A binder for the major sperm protein of Strongyloidoidea faces a chemically mixed site. Lysines and arginines project from strands and a helix, interspersed with glutamates, small polar residues and a few aromatic rings. Covering such a surface strips water from polar groups, so the binder must offer replacement partners while also fitting the nonpolar patches.

The target sequence is: MTNGLSNDNIINRNNEKPVTDGAFPPHVMENNFMLSIEPNLTEKIYFKGSMDKKITTVLTITNKDDYRQAFKVKCSKNETFKIRPSYGALQHAEKAKISITYIPTENFEQEVSRHHFGIFHIPCSEGAHSLAIWETHYGPAQGSLRLKIEFQEEDIE

The starting design, a three-helix minibinder of 64 residues, is: MSEKDEKTLDEIIEFYMEPPGGGSSAIMLAIIKLKFQGKISDALYDEVFKNLEADLKKTKEEEQ

Computed backbone of the complex, before any changes:
């Protein structure tokens, strides 16, 4: 992270890196995740019910960043999880409801730990098509969140 | 699937889920090359191809 110091003139890139890294610093990712998610998920997305049945869960995402953000929600198993919408754009404080439906598929129970969801966002100028922005974007997203998949039996409280 | 296929699948998943945008077509080309080289089984190829194809179809439909 640079603030226009004298480092910017000559050796800024090296002086701002960790001084002691192995071959490469682990996870040199400037992740700045600026979406809030309801329910508050940090590591897992939960599907409540039997894996033998269709289960729908809803995430509400809100853009906390001042700048308009294009978002994308991905899953590594597209047959089993249907995401609606899987992309869009949000002004500051705008919300979107993301419906994610689990559809039982052959042999998925044995592979669930292999798969996950990713939620990504990047700045997006007004009027820009969010999907096209993603298709032409190179480099890391401004923010990303990786969510493991967990199935829970219905609880009685 | 074999243990080698399992490791290859995990690598493909990681690459597909990487944050940068784009890339589904490039991954599809990569798995075709791996199949030609005999490095992945037909079963693994079919599973990955089906998954990527579904993703690409969804993308095209949403561009309308």
């Amino acid at each position: 992270m640079t603030n226009g110091l004298s480092n910017d003139n000559i050796i800024n890139r090296n002086n701002e890196k960790p001084v002691t890294d192995g071959a490469f610093p682990p996870h040199v990712m400037e992740n700045n995740f600026m979406l809030s998610i309801e329910p508050n998920l940090t590591e897992k997305i939960y599907f409540k019910g039997s894996m033998d049945k269709k289960i729908t869960t809803v995430l509400t995402i809100t853009n906390k960043d001042d700048y308009r953000q294009a978002f994308k929600v991905k899953c590594s198993k597209n047959e089993t999880f249907k995401i609606r919408p899987s992309y869009g754009a949000l002004q500051h404080a705008e919300k979107a409801k993301i419906s994610i439906t689990y559809i039982p598929t052959e042999n998925f129970e044995q592979e669930v730990s292999r798969h996950h969801f990713g939620i990504f966002h990047i700045p997006c100028s007004e009027g820009a098509h969010s999907l096209a922005i993603w298709e032409t974007h190179y480099g890391p997203a401004q923010g990303s969140l990786r969510l493991k998949i967990e199935f829970q039996e219905e609880d009685i409280e | 699937m074999s243990e080698k296929d399992e490791k290859t699948l995990d690598e493909i998943i990681e690459f597909y889920m990487e944050p940068p945008g784009g890339g589904s077509s490039a991954i599809m080309l990569a798995i075709i090359k791996l199949k030609f080289q005999g490095k992945i089984s037909d079963a693994l190829y079919d599973e990955v191809f089906k998954n990527l194809e579904a993703d690409l179809k969804k993308t095209k439909e949403e561009e309308q």

No affinity measurement underlies what follows; the structures and outcomes are all predictions. Each variant is made from the best design so far, called the baseline, and compared with it. Mutations always refer to the binder, and target residues are identified as such.

The first variant is L9Y/G23P. L9, in helix 1, rests against target R114, while G23 lies in the following loop without a steady target contact. It seems from the prediction that this pair, placed in the baseline, is highly unfavorable to binding. No reliable pose emerges, so there are no new contacts to interpret. A bulkier side chain beside target R114 and a stiffer loop cannot be told apart as causes here.

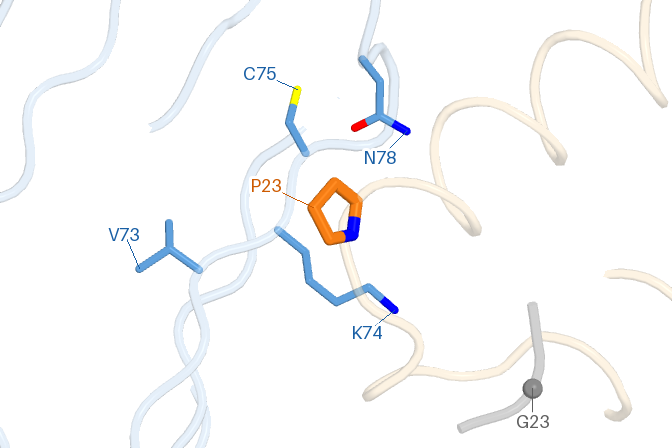
G23P is shown with the variant laid onto the earlier design's pose, the old residue in gray, the new one in orange, and target V73, K74, C75 and N78 in blue. In every panel, a dashed line is a polar contact in that particular model; only those that persist from model to model count as bonds in the text.

L9W/K50H replaces the same leucine along with K50 in helix 3, which lies against target E79 and forms a salt bridge with it. The predicted effect on binding, judged against the baseline, is a large reduction. Again the binder cannot be placed with confidence. Both variants put an aromatic ring at position 9, which suggests limited room there, although a mostly neutral histidine would also be a poor partner for target E79.

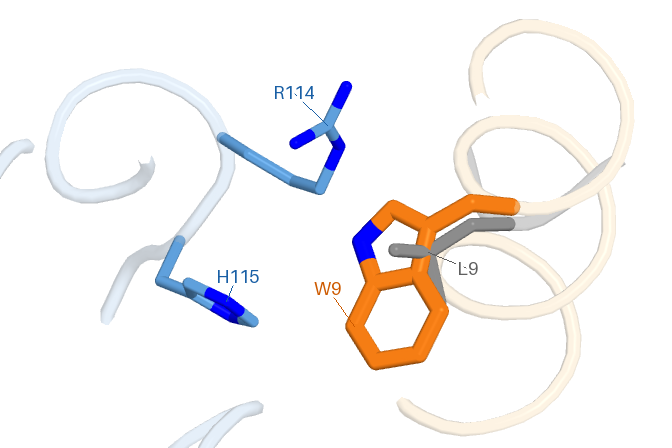
L9W is shown near target R114 and H115, with the variant laid onto the earlier design's pose.

In E6R/P19V, helix 1 gives up a glutamate that pairs with target R114, and the loop gives up a proline that only grazes target F120 and A141. For these mutations, the computed binding call is essentially unchanged. R6 forms a salt bridge with target E111 but lies against the like-charged target R114, from which binder L9 and I13 withdraw. The V19 backbone hydrogen-bonds to target K74, and binder G22 gains a main-chain bond with target H137. Gains in the loop may offset losses along the helix.

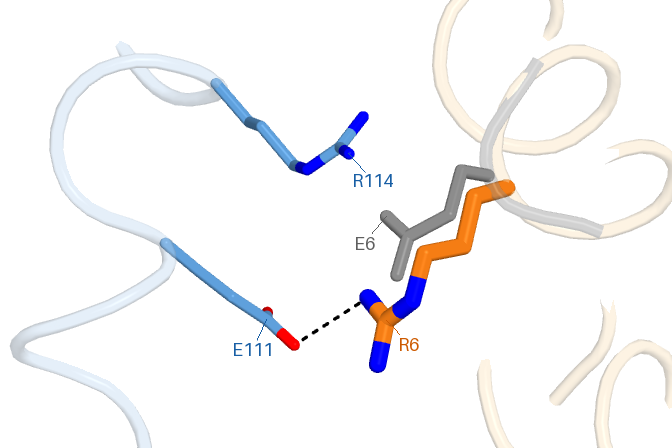
E6R is shown with target E111 and R114.

P19N/I27D changes that lightly engaged proline together with I27, a helix 2 residue with no steady target contact. Placed in the baseline, the pair appears highly favorable to predicted binding, and it is carried forward. The N19 backbone bonds to target K74 and binder G22 to the backbone of target H137, while D27 finds no partner and binder K50 loses its packing against target E79. Removing proline frees a backbone amide and may let the loop settle. Yet the same bonds appear with E6R/P19V, so they alone do not explain the size of the gain.

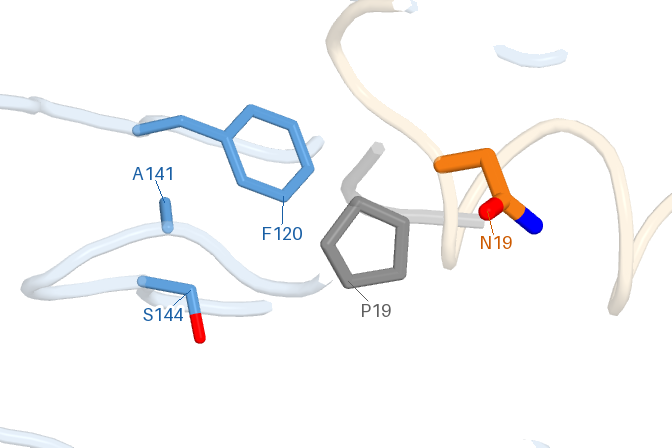
P19N is shown with target F120, A141 and S144.

Next comes F15A/K58Q. F15 in helix 1 has no lasting target partner, whereas K58 in helix 3 touches target N78 and K82 and hydrogen-bonds to target N78 and the F81 backbone. The modelled effect on binding is an improvement, and this variant becomes the baseline. Q58 lies against target K82 and I83 and bonds to the latter's backbone, while A15 remains out of contact. A neutral amide plausibly suits this strand better than a positive charge beside a target lysine, though the contribution of F15A is not separated.

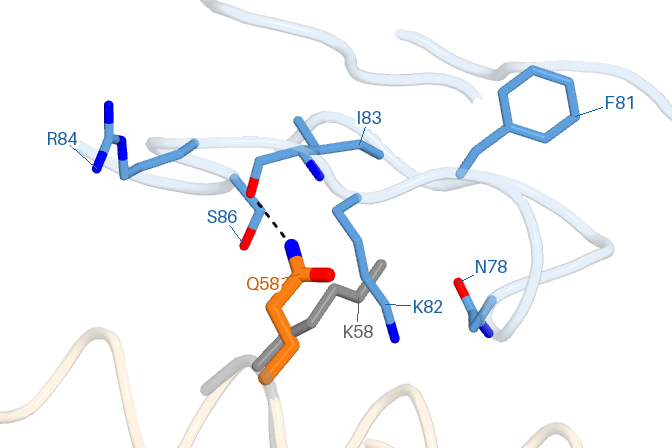
K58Q is shown with target N78, F81, K82, I83, R84 and S86.

D10N/E47L neutralizes two acids: D10 in helix 1 pairs with target R114, and E47 in helix 3 pairs with target K77 while sitting near target E111. The predicted binding call is about the same, and the baseline is kept. N10 hydrogen-bonds to target R114, and L47 just brushes target K77. These salt bridges may be worth little, or their loss may be balanced by the new hydrogen bond and by relief of repulsion from target E111.

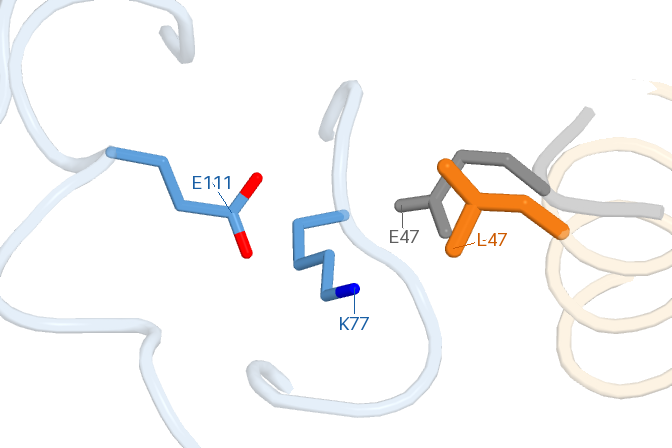
E47L is shown with target K77 and E111.

K50M/Q58R alters the lysine paired with target E79 and the glutamine bonded to the target I83 backbone. It seems that these mutations are unfavorable to modelled binding. M50 scarcely reaches target E79. R58 still touches target I83 but hydrogen-bonds to target N78 and S86 instead. Loss of the salt bridge, loss of the backbone bond, or both could account for the decline.

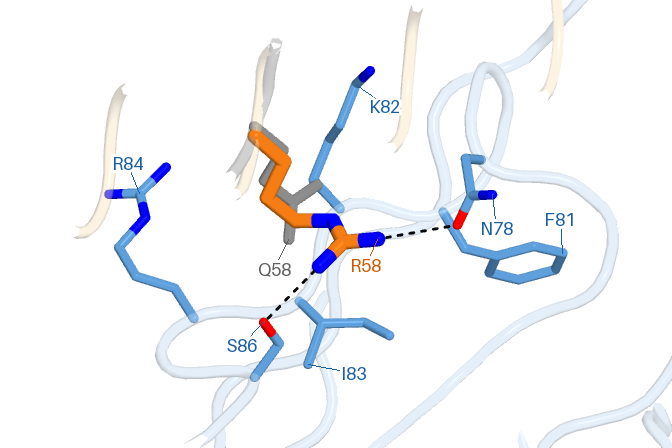
Q58R is shown with target N78, F81, K82, I83, R84 and S86.

L34H/E63K combines a helix 2 position lacking steady target contact with E63, near the end of helix 3, which leans on target L131 close to target E135. The expected effect on binding, relative to the baseline, is a reduction. K63 still touches target L131, and H34 gains no partner. Removing a like-charge pairing might be supposed to help, so the contacts do not explain this result.

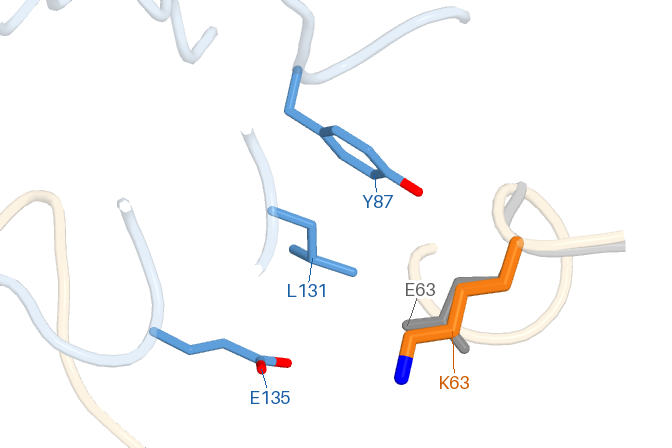
E63K is shown with target Y87, L131 and E135.

In L29W/Q58M, the helix 2 leucine has no regular target contact, while the glutamine lies along target K82 and I83. Here the computed call is weakened binding. W29 grazes target N78, and M58 fits against target N78, K82 and I83 without the backbone hydrogen bond. Binder Y16 also loses its bond to target N78, and binder M17 its contact with target C75. Nonpolar packing may be an incomplete substitute for the amide at position 58, although the tryptophan could also disturb its neighbors.

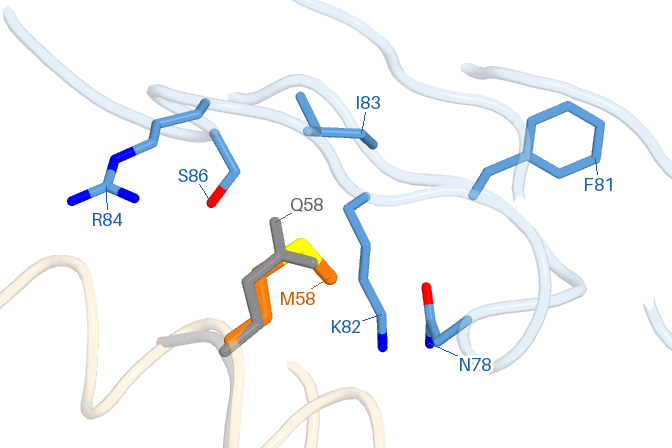
Q58M is shown with target N78, F81, K82, I83, R84 and S86.

A15G/E63D shortens both the noncontacting alanine and the glutamate beside target L131 and E135. The pair appears inconsequential for predicted binding and is not retained. G15 lightly touches target R13, while D63 stays against target L131 and bonds through its backbone to target Y87. Neither position seems to need the length of its previous side chain.

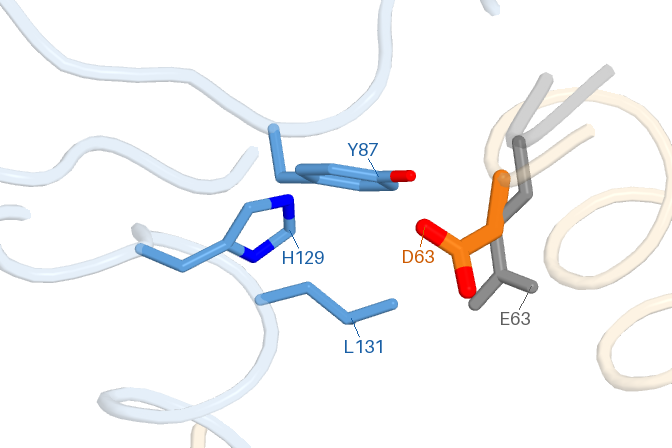
E63D is shown with target Y87, H129 and L131.

M17W/P20F enlarges two well-engaged residues. M17 in helix 1 nestles among target K74, C75, S76, H116 and F117; P20 in the loop meets target F120, W134 and A141 and bonds through its backbone to target K72. The predicted effect is a large reduction in binding. The binder shifts, with W17 extending to target G118, F120 and R146 and F20 only skimming target K72. Binder D55 gains a salt bridge to target K74, but binder Y16 and N19 lose their backbone bonds to it. The larger rings probably disrupt a close fit.

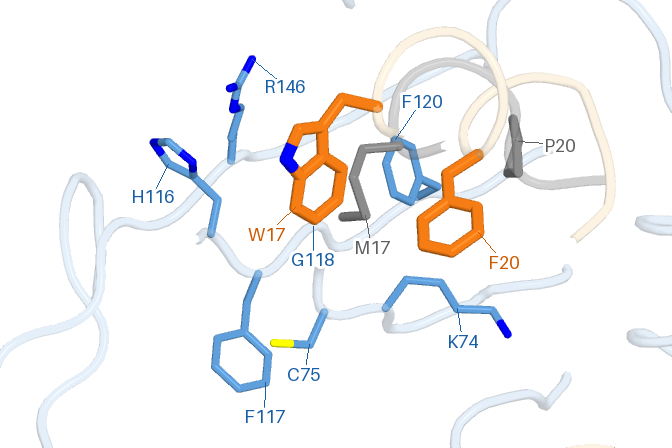
M17W/P20F is shown with target K74, C75, H116, F117, G118, F120 and R146.

Q58K/E63L restores lysine in place of the glutamine bonded to target I83 and removes the acid beside target L131 and E135. The modelled binding call is greatly weakened. L63 keeps contact with target L131, but K58 hardly reaches target K82, and the pose moves. The salt bridges to target K77 and E79 disappear, as does the bond from binder Y16 to target N78. Every replacement of Q58 has accompanied a decline, which points to its amide, though none is tested alone.

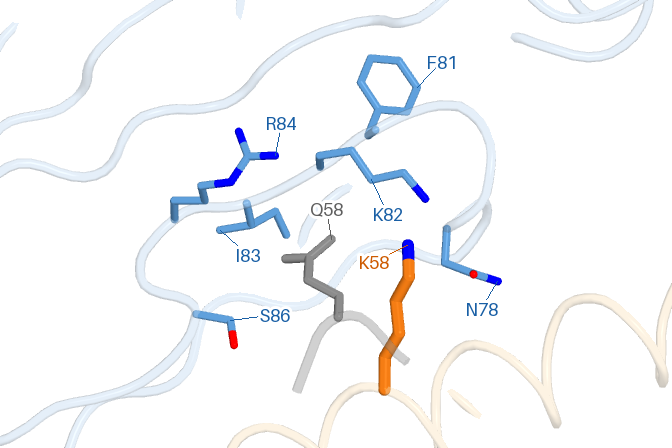
Q58K is shown with target N78, F81, K82, I83, R84 and S86.

E18N/G23P changes two residues without steady target contacts, one at the end of helix 1 and one in the loop. It seems that this pair is favorable to predicted binding, and it joins the baseline. N18 hydrogen-bonds to target R146, and P23 brushes target E135 and Y138. The added bond, a more ordered loop, or both may be responsible. That proline is acceptable here also casts suspicion on L9Y in the first variant, although the surrounding sequence has since changed.

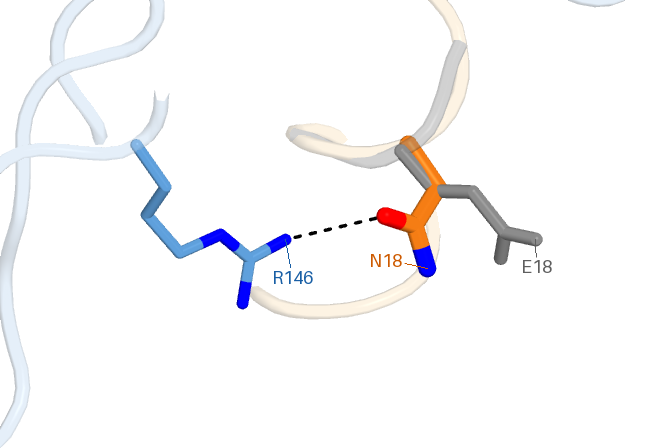
E18N is shown with target R146.

E14F/N51M exchanges polar residues for nonpolar ones. E14 in helix 1 forms a salt bridge with target R146, while N51 in helix 3 hydrogen-bonds to the backbone of target S76 and N78 and to the latter's side chain. The computed effect on binding is a large reduction. F14 makes only glancing contact with target R146, M51 holds target N78 only through its own backbone, and binder G22 loses a bond to target W134. Target polar groups are probably left without adequate partners.

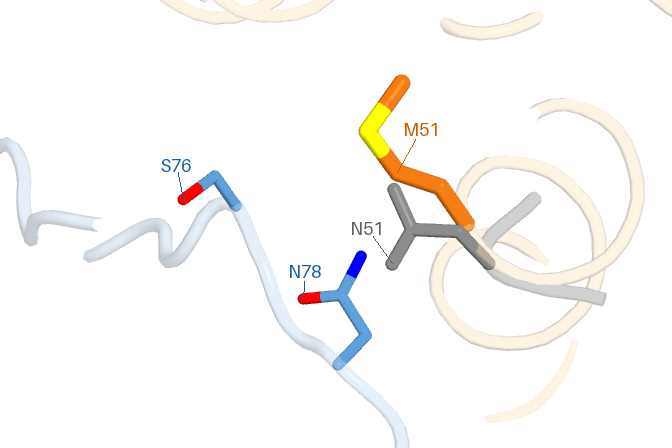
N51M is shown near target S76 and N78, with the old binder laid onto the new pose.

E6L/D55F replaces the glutamate paired with target R114 and a helix 3 aspartate that rests on target N78. Binding is predicted to be much weaker than in the baseline. L6 and F55 touch the same partners, but the salt bridge is gone, as are the bond from binder Y16 to target N78 and the contact of binder M17 with target C75. Since E6R was tolerated in an earlier variant, crowding by F55 is the likelier cause, though an unproven one.

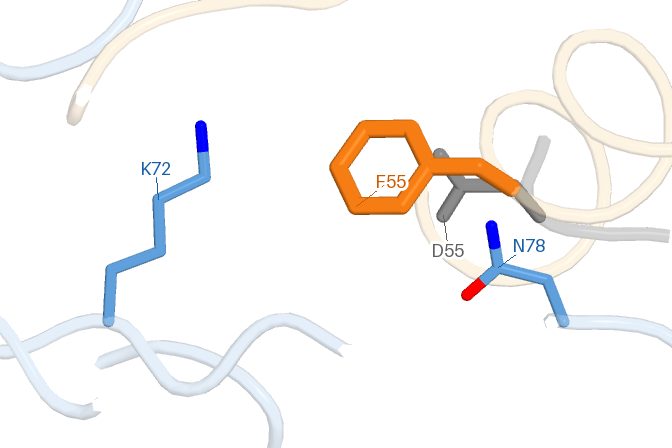
D55F is shown with target K72 and N78.

I13W/Y16M redistributes bulk along helix 1. I13 touches target R114, while Y16 lies against target K74, bonds to it through the backbone and hydrogen-bonds to target N78. Placed in the baseline, these mutations appear highly unfavorable to modelled binding. In a shifted pose, W13 occupies the patch formerly held by binder M17, which moves toward target F120 and R146. M16 makes only faint contacts, and binder D10 loses its salt bridge to target R114. The helix seems to have slipped out of register.

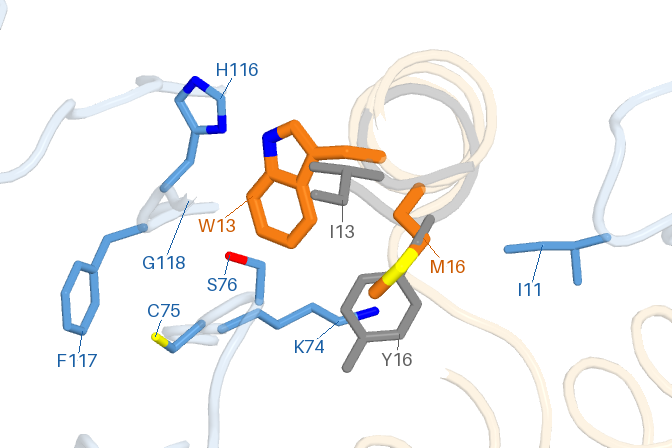
I13W/Y16M is shown near target I11, K74, C75, S76, H116, F117 and G118, with the old binder laid onto the new pose.

G22N/D55Y alters the loop glycine that makes main-chain bonds with target W134 and H137, together with the aspartate against target N78. The expected effect on binding is a large reduction. No dependable pose is obtained, so any explanation is tentative. The loop may need the small size and backbone freedom of glycine, and an aromatic ring at position 55 again accompanies a steep decline.

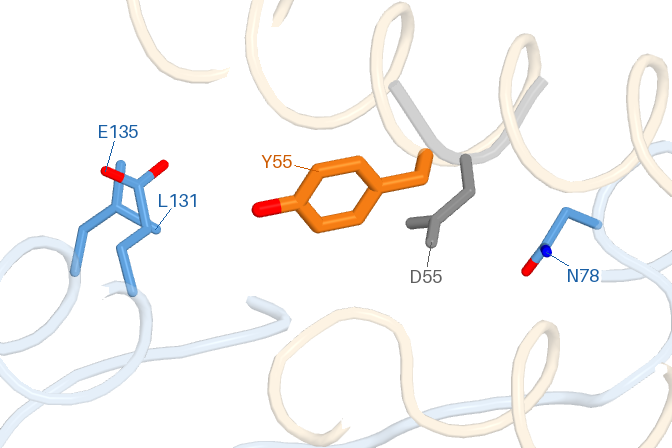
D55Y is shown near target N78, L131 and E135, with the variant laid onto the earlier design's pose.

E6D/E63S trims the glutamates that meet target R114 and L131, respectively. The predicted binding call is about unchanged, and the baseline stands. D6 preserves the salt bridge, while S63 trades contact with target L131 for a backbone bond to target Y87. Both ends of the binder appear to accommodate shorter polar side chains.

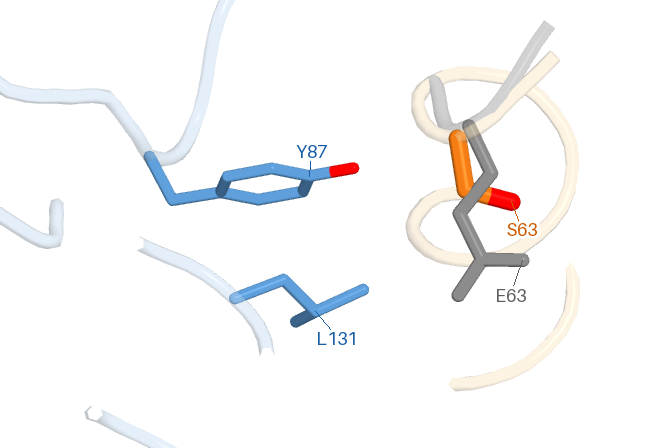
E63S is shown near target Y87 and L131, with the old binder laid onto the new pose.

The best design overall carries F15A/E18N/P19N/G23P/I27D/K58Q. It is predicted to bind far better than the starting design, and its interface is modelled with confidence.

Its sequence is: MSEKDEKTLDEIIEAYMNNPGGPSSADMLAIIKLKFQGKISDALYDEVFKNLEADLKQTKEEEQ

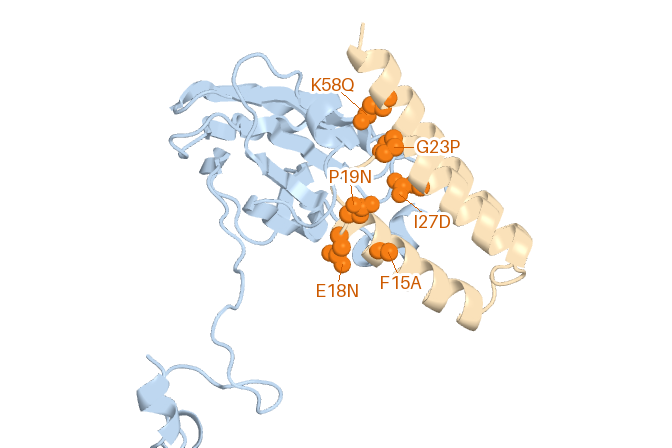
The whole final complex is shown with the target in pale blue, the binder in pale orange and the side chains that differ from the start as orange spheres.

The predictions favor a binder that combines moderately sized nonpolar side chains with well-placed hydrogen bonds, with the caveat that every mutation is assessed as part of a pair. In helix 1, they favor aliphatic L9 and I13 against target R114, Y16 spanning target K74 and N78, and flexible M17 among target C75, H116 and F117. Acidic or amide side chains serve the flanking arginines, with E14 and N18 facing target R146. The preferred loop has asparagine rather than proline at position 19, P20 against target F120 and W134, and G22 bonding to the target backbone, and it accepts proline at 23.

In helix 3, the predictions favor the amides N51 and Q58, which engage the target backbone at S76, N78 and I83, along with a small residue at 55 and lysine at 50 opposite target E79. Positions 6, 10, 15 and 47 appear more forgiving, as does 63 when it stays acidic or small and polar. The changes to avoid are those that accompany the clearest predicted losses: large aromatic rings at 9, 13, 17, 20 or 55, a positive charge at 58, and nonpolar replacements for the amides that bond to the target backbone.